Engineer: The target is a GIY-YIG domain-containing protein, or possibly one domain of it: MKGTYTLLIKLPRDREIKIGALGEIMFREGGYAYVGSGLKSLEARIERHLREEKRYHWHIDYFLPESKIKKVIYIESDKRKECVIAYKLDEVFSKIEDFGSSDCKCKSHLFFSKHISKLEEKIVSIFREIGSKPRKW

The starting design is an 82-residue minibinder: VPPETARDRNRRYIELMGEESERALDRLVAAIDKLEDPEAERRLFAELDELQDRFFRGEISEEEFIREMRRLTREAKRLRSQ

The predicted pose of the binder on its target:
Amino acid sequence: MKGTYTLLIKLPRDREIKIGALGEIMFREGGYAYVGSGLKSLEARIERHLREEKRYHWHIDYFLPESKIKKVIYIESDKRKECVIAYKLDEVFSKIEDFGSSDCKCKSHLFFSKHISKLEEKIVSIFREIGSKPRKW
Amino acid sequence: VPPETARDRNRRYIELMGEESERALDRLVAAIDKLEDPEAERRLFAELDELQDRFFRGEISEEEFIREMRRLTREAKRLRSQ
């Protein structure tokens, strides 16, 4: 299927992590939401994020080994909606500048909250607002 | 001996990659991701994976790695405009 998804991620302690060409970034302990799309295969993209054995292609690939994916929430969509979702998350949550956004106009696709449940609540609300029923993986 | 963790591979990857090679990788991945044809995407990612393996094994220099990634970026852009 085609769609847009969010990864709800827990970072268990403060960590400095090199994120590709962005260089070293200090990440706070807490919850993170990553927004992406899978327009060729949503299933393959999500399964790749969940796999430990992979070569590093995207910025998120540098972050995931230090952290744990807690939930994946997605919608089925023929159109890329990650920037719409990212803009709405940016209204409420801190962003990691330029993360995962080198090929789009968004300022970031990774967002932070000390309380991961607040990210989940907002993500579910955003998906409903854009006319799509959120699903859990 | 326990299997290598993703964190251990990431550490070694970071140690070998310079700033210019990281930029070249980011550009290549973005160009491949914009392809509509799944077969072209699979082929170009397979070529990138092979280049990464050769670089990590010391078989090609960082300069060669960057040059080949830039070549693949041009190929991806060409395929997208066809």

Where does it sit?

Analyst: Its three helices meet a site made largely of target loops, including Lys40, the stretch from Glu53 to Trp58, and Asp103. All structures and binding outcomes here are computed, with no experiment behind them. Each trial substitutes binder residues in the baseline, the best design so far.

Engineer: Take Asp33 to Ser, in helix 2. The aspartate forms salt bridges with target Arg45 and Arg80 and a backbone hydrogen bond with Lys40.

Analyst: It ranks about level, so the baseline stays. Serine only grazes target Trp58 and Asp103. Removing a negative charge near Asp103 may offset the lost bonds.

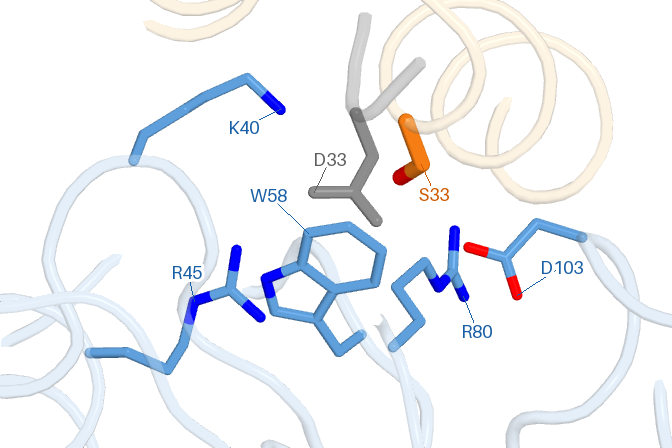
Asp33 to Ser near target Lys40, Arg45 and Arg80, with the old side chain gray, the new orange and target residues blue. These views use one predicted model apiece and draw its polar contacts as dashes; some don't hold up in repeat predictions, and the text doesn't count them.

Engineer: What about Lys34 to Arg with Pro38 to Leu? The lysine brushes target Asp103, and the proline rests against target Lys40.

Analyst: Predicted affinity rises, and both are kept. Arg34 makes a salt bridge and a hydrogen bond with target Asp103, while Leu38 packs against target Lys40 and Ser41. Either could explain the gain.

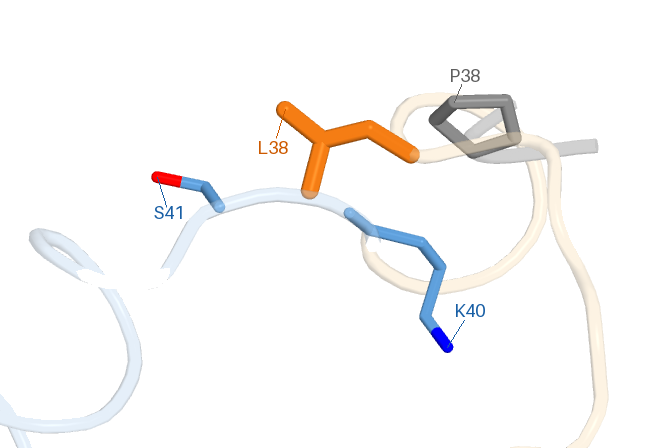
Pro38 to Leu beside target Lys40 and Ser41.

Engineer: And Ile14 to Leu, in helix 1? Isoleucine contacts target Lys18, Tyr56 and Tyr62, with a backbone hydrogen bond to Lys18.

Analyst: That is inferior by the score and is dropped. No reliable binding mode emerges. Leucine branches differently, which may spoil the fit among these particular neighbors.

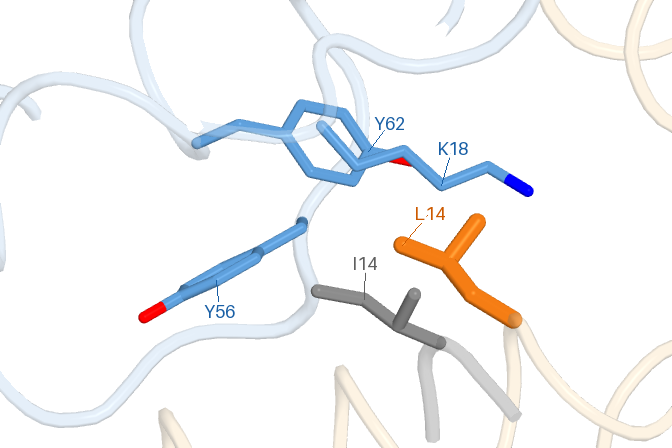
Ile14 to Leu near target Lys18, Tyr56 and Tyr62.

Engineer: Phe56 to Ile changes a helix 3 residue with no lasting target contact. What happens?

Analyst: It is predicted to boost binding and joins the baseline. Isoleucine also stays clear of the target, so the effect is probably indirect. Binder Asp49 gains a salt bridge to target Arg55, and binder Asn10 a hydrogen bond to target Lys54, though some other contacts lapse.

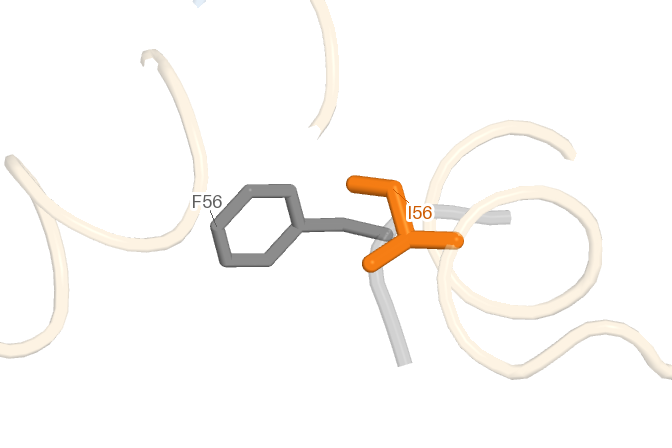
Phe56 to Ile, with no target residue close enough to draw.

Engineer: How about Leu35 to Asn with Asp53 to Gln? The leucine, in a loop, has a backbone hydrogen bond with target Lys40; the aspartate pairs with target Arg55.

Analyst: Predicted affinity falls sharply, and neither is kept. The complex cannot be modelled with confidence. Glutamine forfeits the charge pairing and asparagine may unsettle the loop, but their effects cannot be separated.

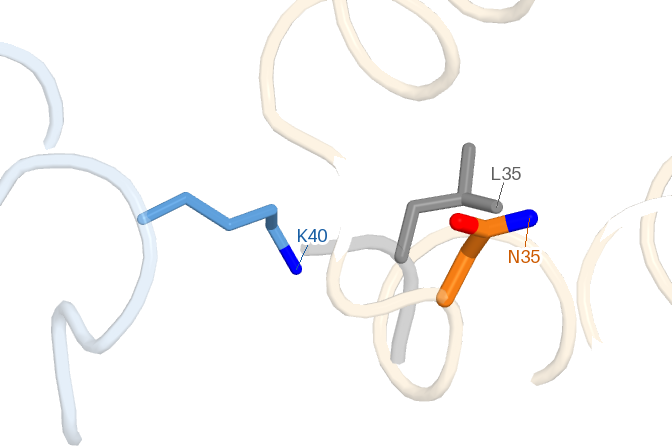
Leu35 to Asn beside target Lys40.

Engineer: Consider Ile32 to Glu with Asp49 to Phe. Ile32 skims target Lys40, while Asp49 bonds to target Arg55 and His57.

Analyst: The pair ranks far lower and is discarded. Its placement is uncertain. Phenylalanine cannot reproduce aspartate's polar bonds, and a charge at 32 might disturb the binder's own packing.

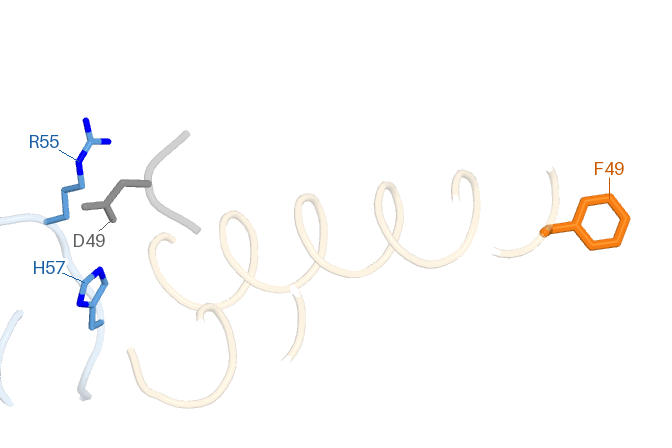
Asp49 to Phe near target Arg55 and His57, with the variant overlaid on the earlier pose.

Engineer: What does Glu36 to Pro do? This loop residue only just reaches target Lys40.

Analyst: It is superior by the score and carries forward. The contact stays marginal, so it explains little. Proline may stiffen the loop between helices 2 and 3 in a useful shape.

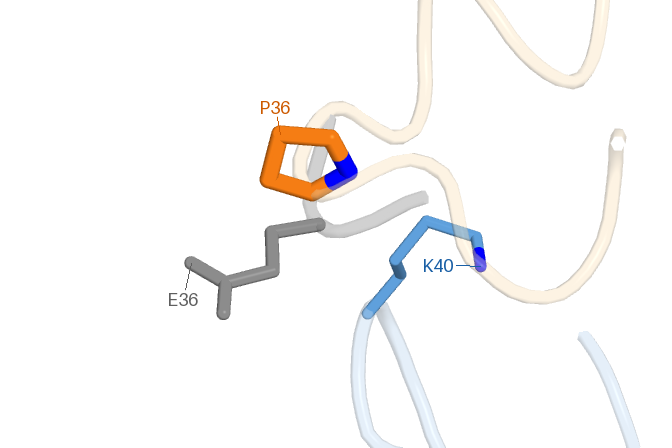
Glu36 to Pro near target Lys40.

Engineer: Now Ile14 to Leu with Leu25 to His. Ile14 lies against target Lys18, Tyr56 and Tyr62; Leu25, in helix 2, grazes target Tyr56, His57 and Tyr62.

Analyst: Together they rank higher and enter the baseline. Leu14 keeps both tyrosines but leaves Lys18. His25 packs on target Tyr56 and hydrogen-bonds to the backbone of Tyr56 and His57. Since Leu14 alone fared worse earlier, those bonds plausibly drive the gain, though the baseline has also changed since then.

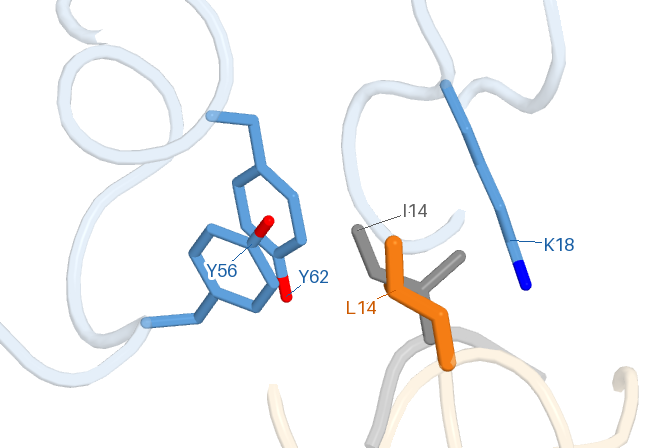
Ile14 to Leu beside target Lys18, Tyr56 and Tyr62.

Engineer: And Leu35 to Phe with Phe45 to Leu? Leu35 has its backbone bond with target Lys40, and Phe45, in helix 3, lies against target His57 and Trp58.

Analyst: They are predicted to diminish binding greatly, so the baseline stands. Binder residues 33 and 35 both lose their bonds to target Lys40. Leu45 still meets the two rings but may cover them less well. Either substitution could be responsible.

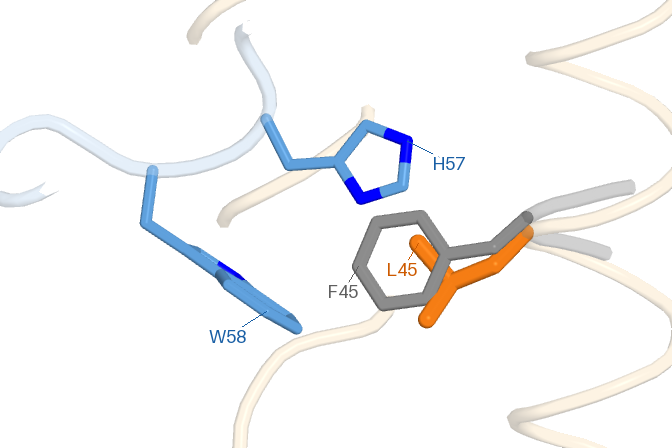
Phe45 to Leu beside target His57 and Trp58.

Engineer: What of Ala6 to Lys, where alanine sits against target Glu53?

Analyst: It ranks lower, and alanine stays. Lysine touches target Glu53 and Lys54 without forming a salt bridge. Its charge may be unwelcome near target Lys54 and Arg55.

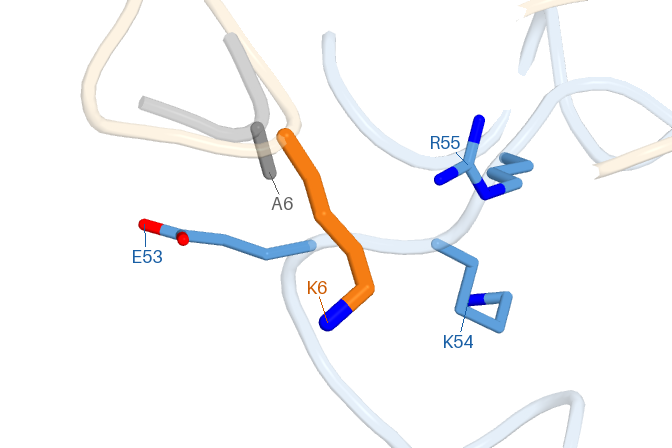
Ala6 to Lys near target Glu53, Lys54 and Arg55.

Engineer: Take Asn10 to Tyr with Glu22 to Asp. Asn10 bonds to the backbone of target Lys54 and touches Tyr56; Glu22 pairs with target Lys18 and touches Gly20 and Ala21.

Analyst: Predicted affinity falls, so both are set aside. Asp22 keeps the salt bridge, while Tyr10 bonds to target Lys18 in place of Lys54. Binder Leu14 loses target Tyr56, and binder Asp49 its salt bridge, perhaps because the bulky ring shifts the fit.

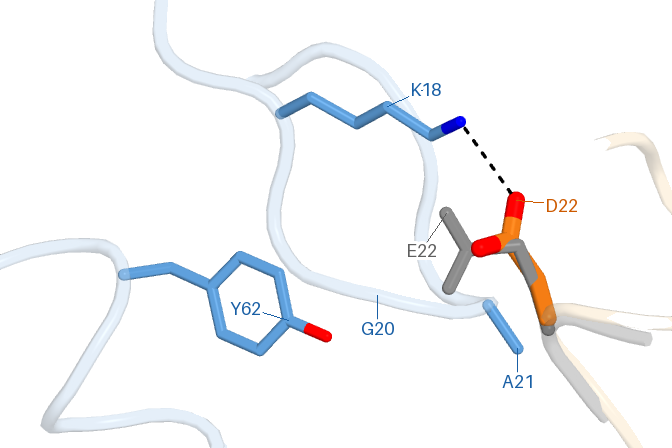
Glu22 to Asp near target Lys18, Gly20, Ala21 and Tyr62.

Engineer: How does Tyr13 to Leu fare? The tyrosine hardly reaches target Tyr56.

Analyst: It is inferior by the score, and tyrosine remains. Leucine makes no consistent target contact, and binder His25 loses its bond to target His57. The ring may help position neighboring residues.

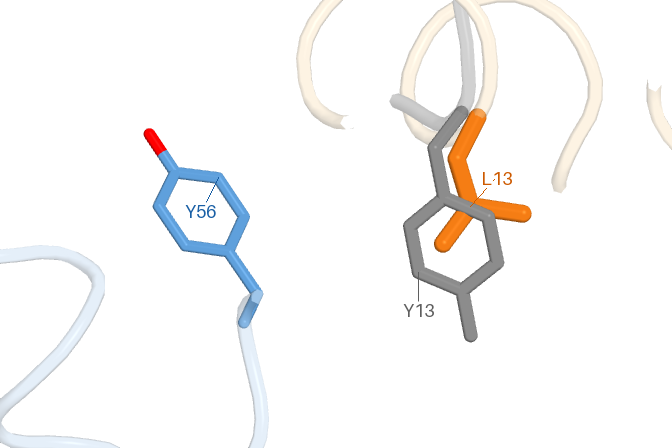
Tyr13 to Leu near target Tyr56.

Engineer: What about Pro36 to Lys with Phe45 to Lys? Pro36 brushes target Lys40, and Phe45 covers target His57 and Trp58.

Analyst: Predicted affinity falls steeply, and neither is adopted. No dependable pose results. Both add positive charge facing an already basic site, probably at a cost to loop rigidity and ring packing too.

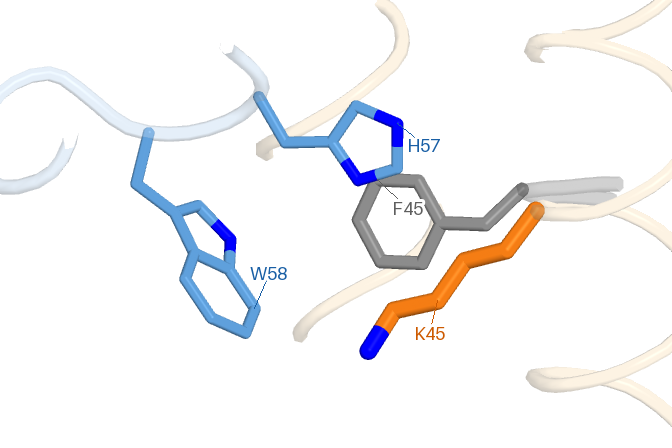
Phe45 to Lys near target His57 and Trp58.

Engineer: And Asp33 to Val with Leu38 to Asp? Asp33 bonds with target Lys40, Arg45, Trp58 and Arg80; Leu38 leans on target Lys40.

Analyst: The pair is far inferior by the score and is dropped. Val33 makes only glancing contacts. Asp38 bonds to the backbone of target Lys40, but binder Leu35 and Glu41 lose their hold on that lysine. Serine was tolerated at 33, so lost salt bridges alone seem an insufficient explanation.

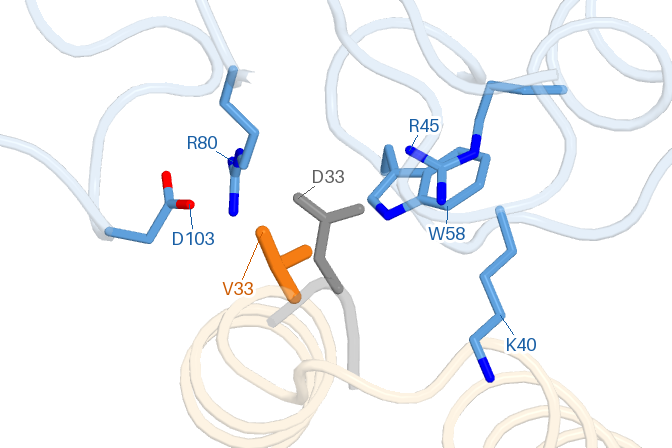
Asp33 to Val near target Lys40, Arg45, Trp58, Arg80 and Asp103.

Engineer: Consider Ala30 to Tyr with Asp53 to Trp. The alanine skims target Ser102 and Asp103; the aspartate has its salt bridge with target Arg55.

Analyst: This ranks much lower, leaving the baseline unchanged. Tyr30 bonds to the backbone of target Asp103, but Trp53 scarcely meets target Arg55. The lost charge pair or the added bulk could be the cause.

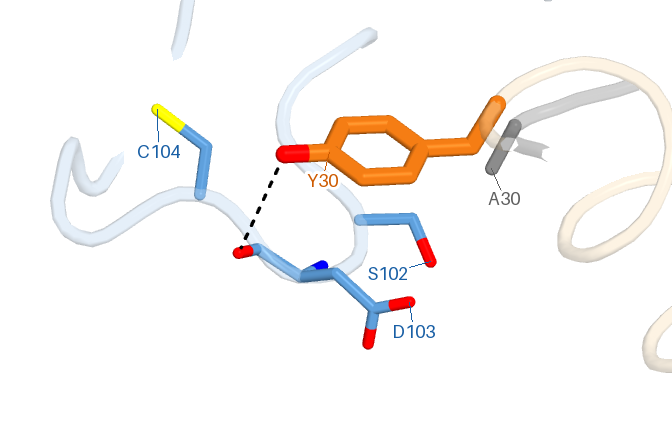
Ala30 to Tyr near target Ser102, Asp103 and Cys104.

Engineer: What happens with Leu38 to Pro, restoring the original residue? Leucine packs against target Lys40.

Analyst: It is predicted to diminish binding, so leucine stays. Proline still touches that lysine, but binder Asp33 loses its bond to target Trp58. This isolates a benefit from leucine, perhaps better packing or a steadier helix.

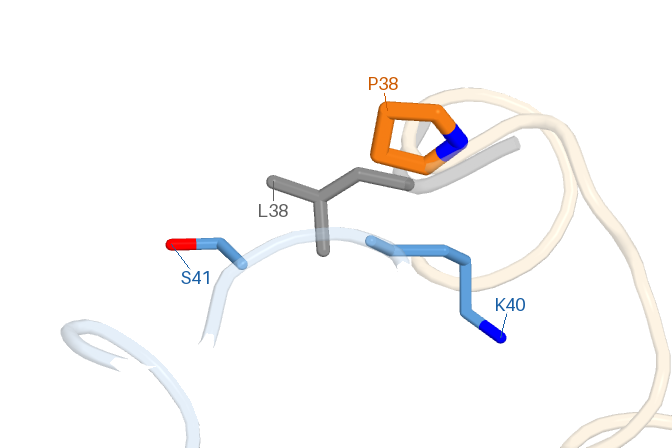
Leu38 to Pro beside target Lys40 and Ser41.

Engineer: And His25 to Gln? Histidine bonds to the backbone of target Tyr56 and His57.

Analyst: Predicted affinity is essentially unchanged, and histidine is retained. Glutamine keeps the bond to target Tyr56 and adds one to Tyr62, suggesting that hydrogen bonding matters more here than a ring.

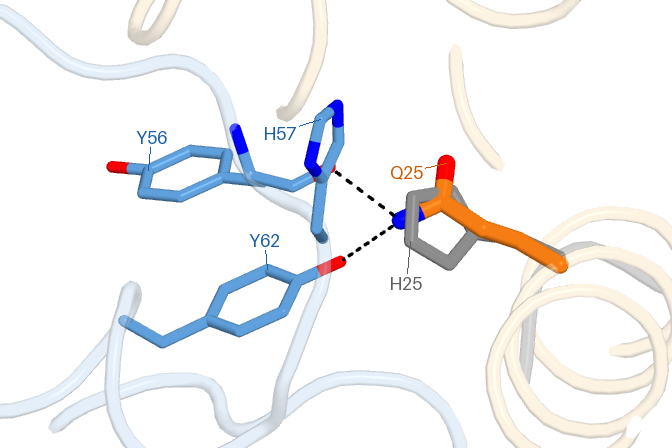
His25 to Gln near target Tyr56, His57 and Tyr62.

Engineer: How about Pro36 to Glu with Phe45 to Met? Again, the proline grazes target Lys40, and the phenylalanine meets target His57 and Trp58.

Analyst: They rank far lower and are not kept. Both retain those contacts, but binder His25 loses its bond to target Tyr56, and binder Asp33 its bond to target Trp58. Glu36 undoes an earlier gain, and flexible methionine may replace a flat ring poorly.

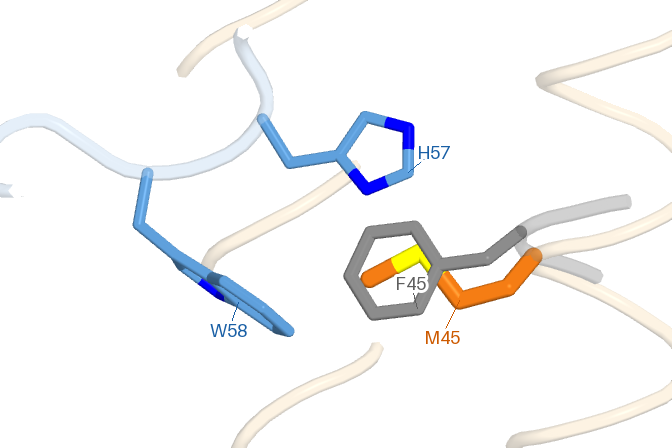
Phe45 to Met beside target His57 and Trp58.

Engineer: Which design is best overall?

Analyst: The one combining Ile14 to Leu, Leu25 to His, Lys34 to Arg, Glu36 to Pro, Pro38 to Leu and Phe56 to Ile. It ranks far higher than the start, with a confidently predicted interface: VPPETARDRNRRYLELMGEESERAHDRLVAAIDRLPDLEAERRLFAELDELQDRFIRGEISEEEFIREMRRLTREAKRLRSQ

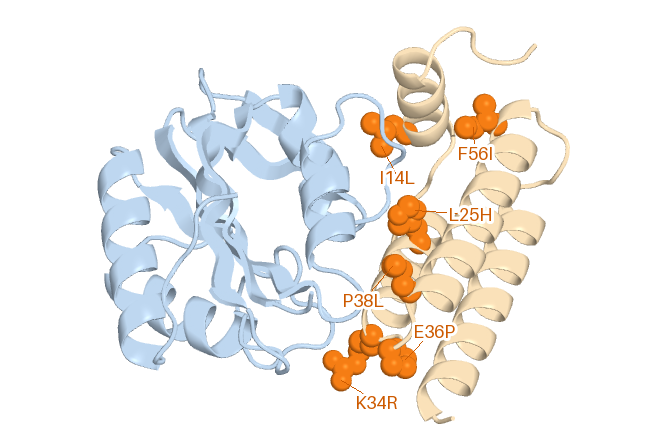
The final complex, target pale blue and binder pale orange, with side chains that differ from the start as orange spheres.

Engineer: So what does this target want from a binder?

Analyst: The predictions favor nonpolar cover for its rings: binder Leu14 on target Tyr56 and Tyr62, and binder Val29 and Phe45 on target His57 and Trp58. Binder position 25 suits histidine or glutamine, bonding to the target backbone. Acidic binder residues meet the basic ones: Glu22 at target Lys18, Glu41 at target Lys40, and Asp49 and Asp53 at target Arg55. Binder Asp33 pairs with target arginines, although serine did about as well early on.

Within the binder, the predictions also favor Pro36 and Leu38 near target Lys40, plus Tyr13 and Ile56 despite little or no direct contact. They argue against lysine at 6 and against replacing Leu35, Phe45, Asp49 or Asp53, though those four changed only in pairs, so their individual importance remains an inference.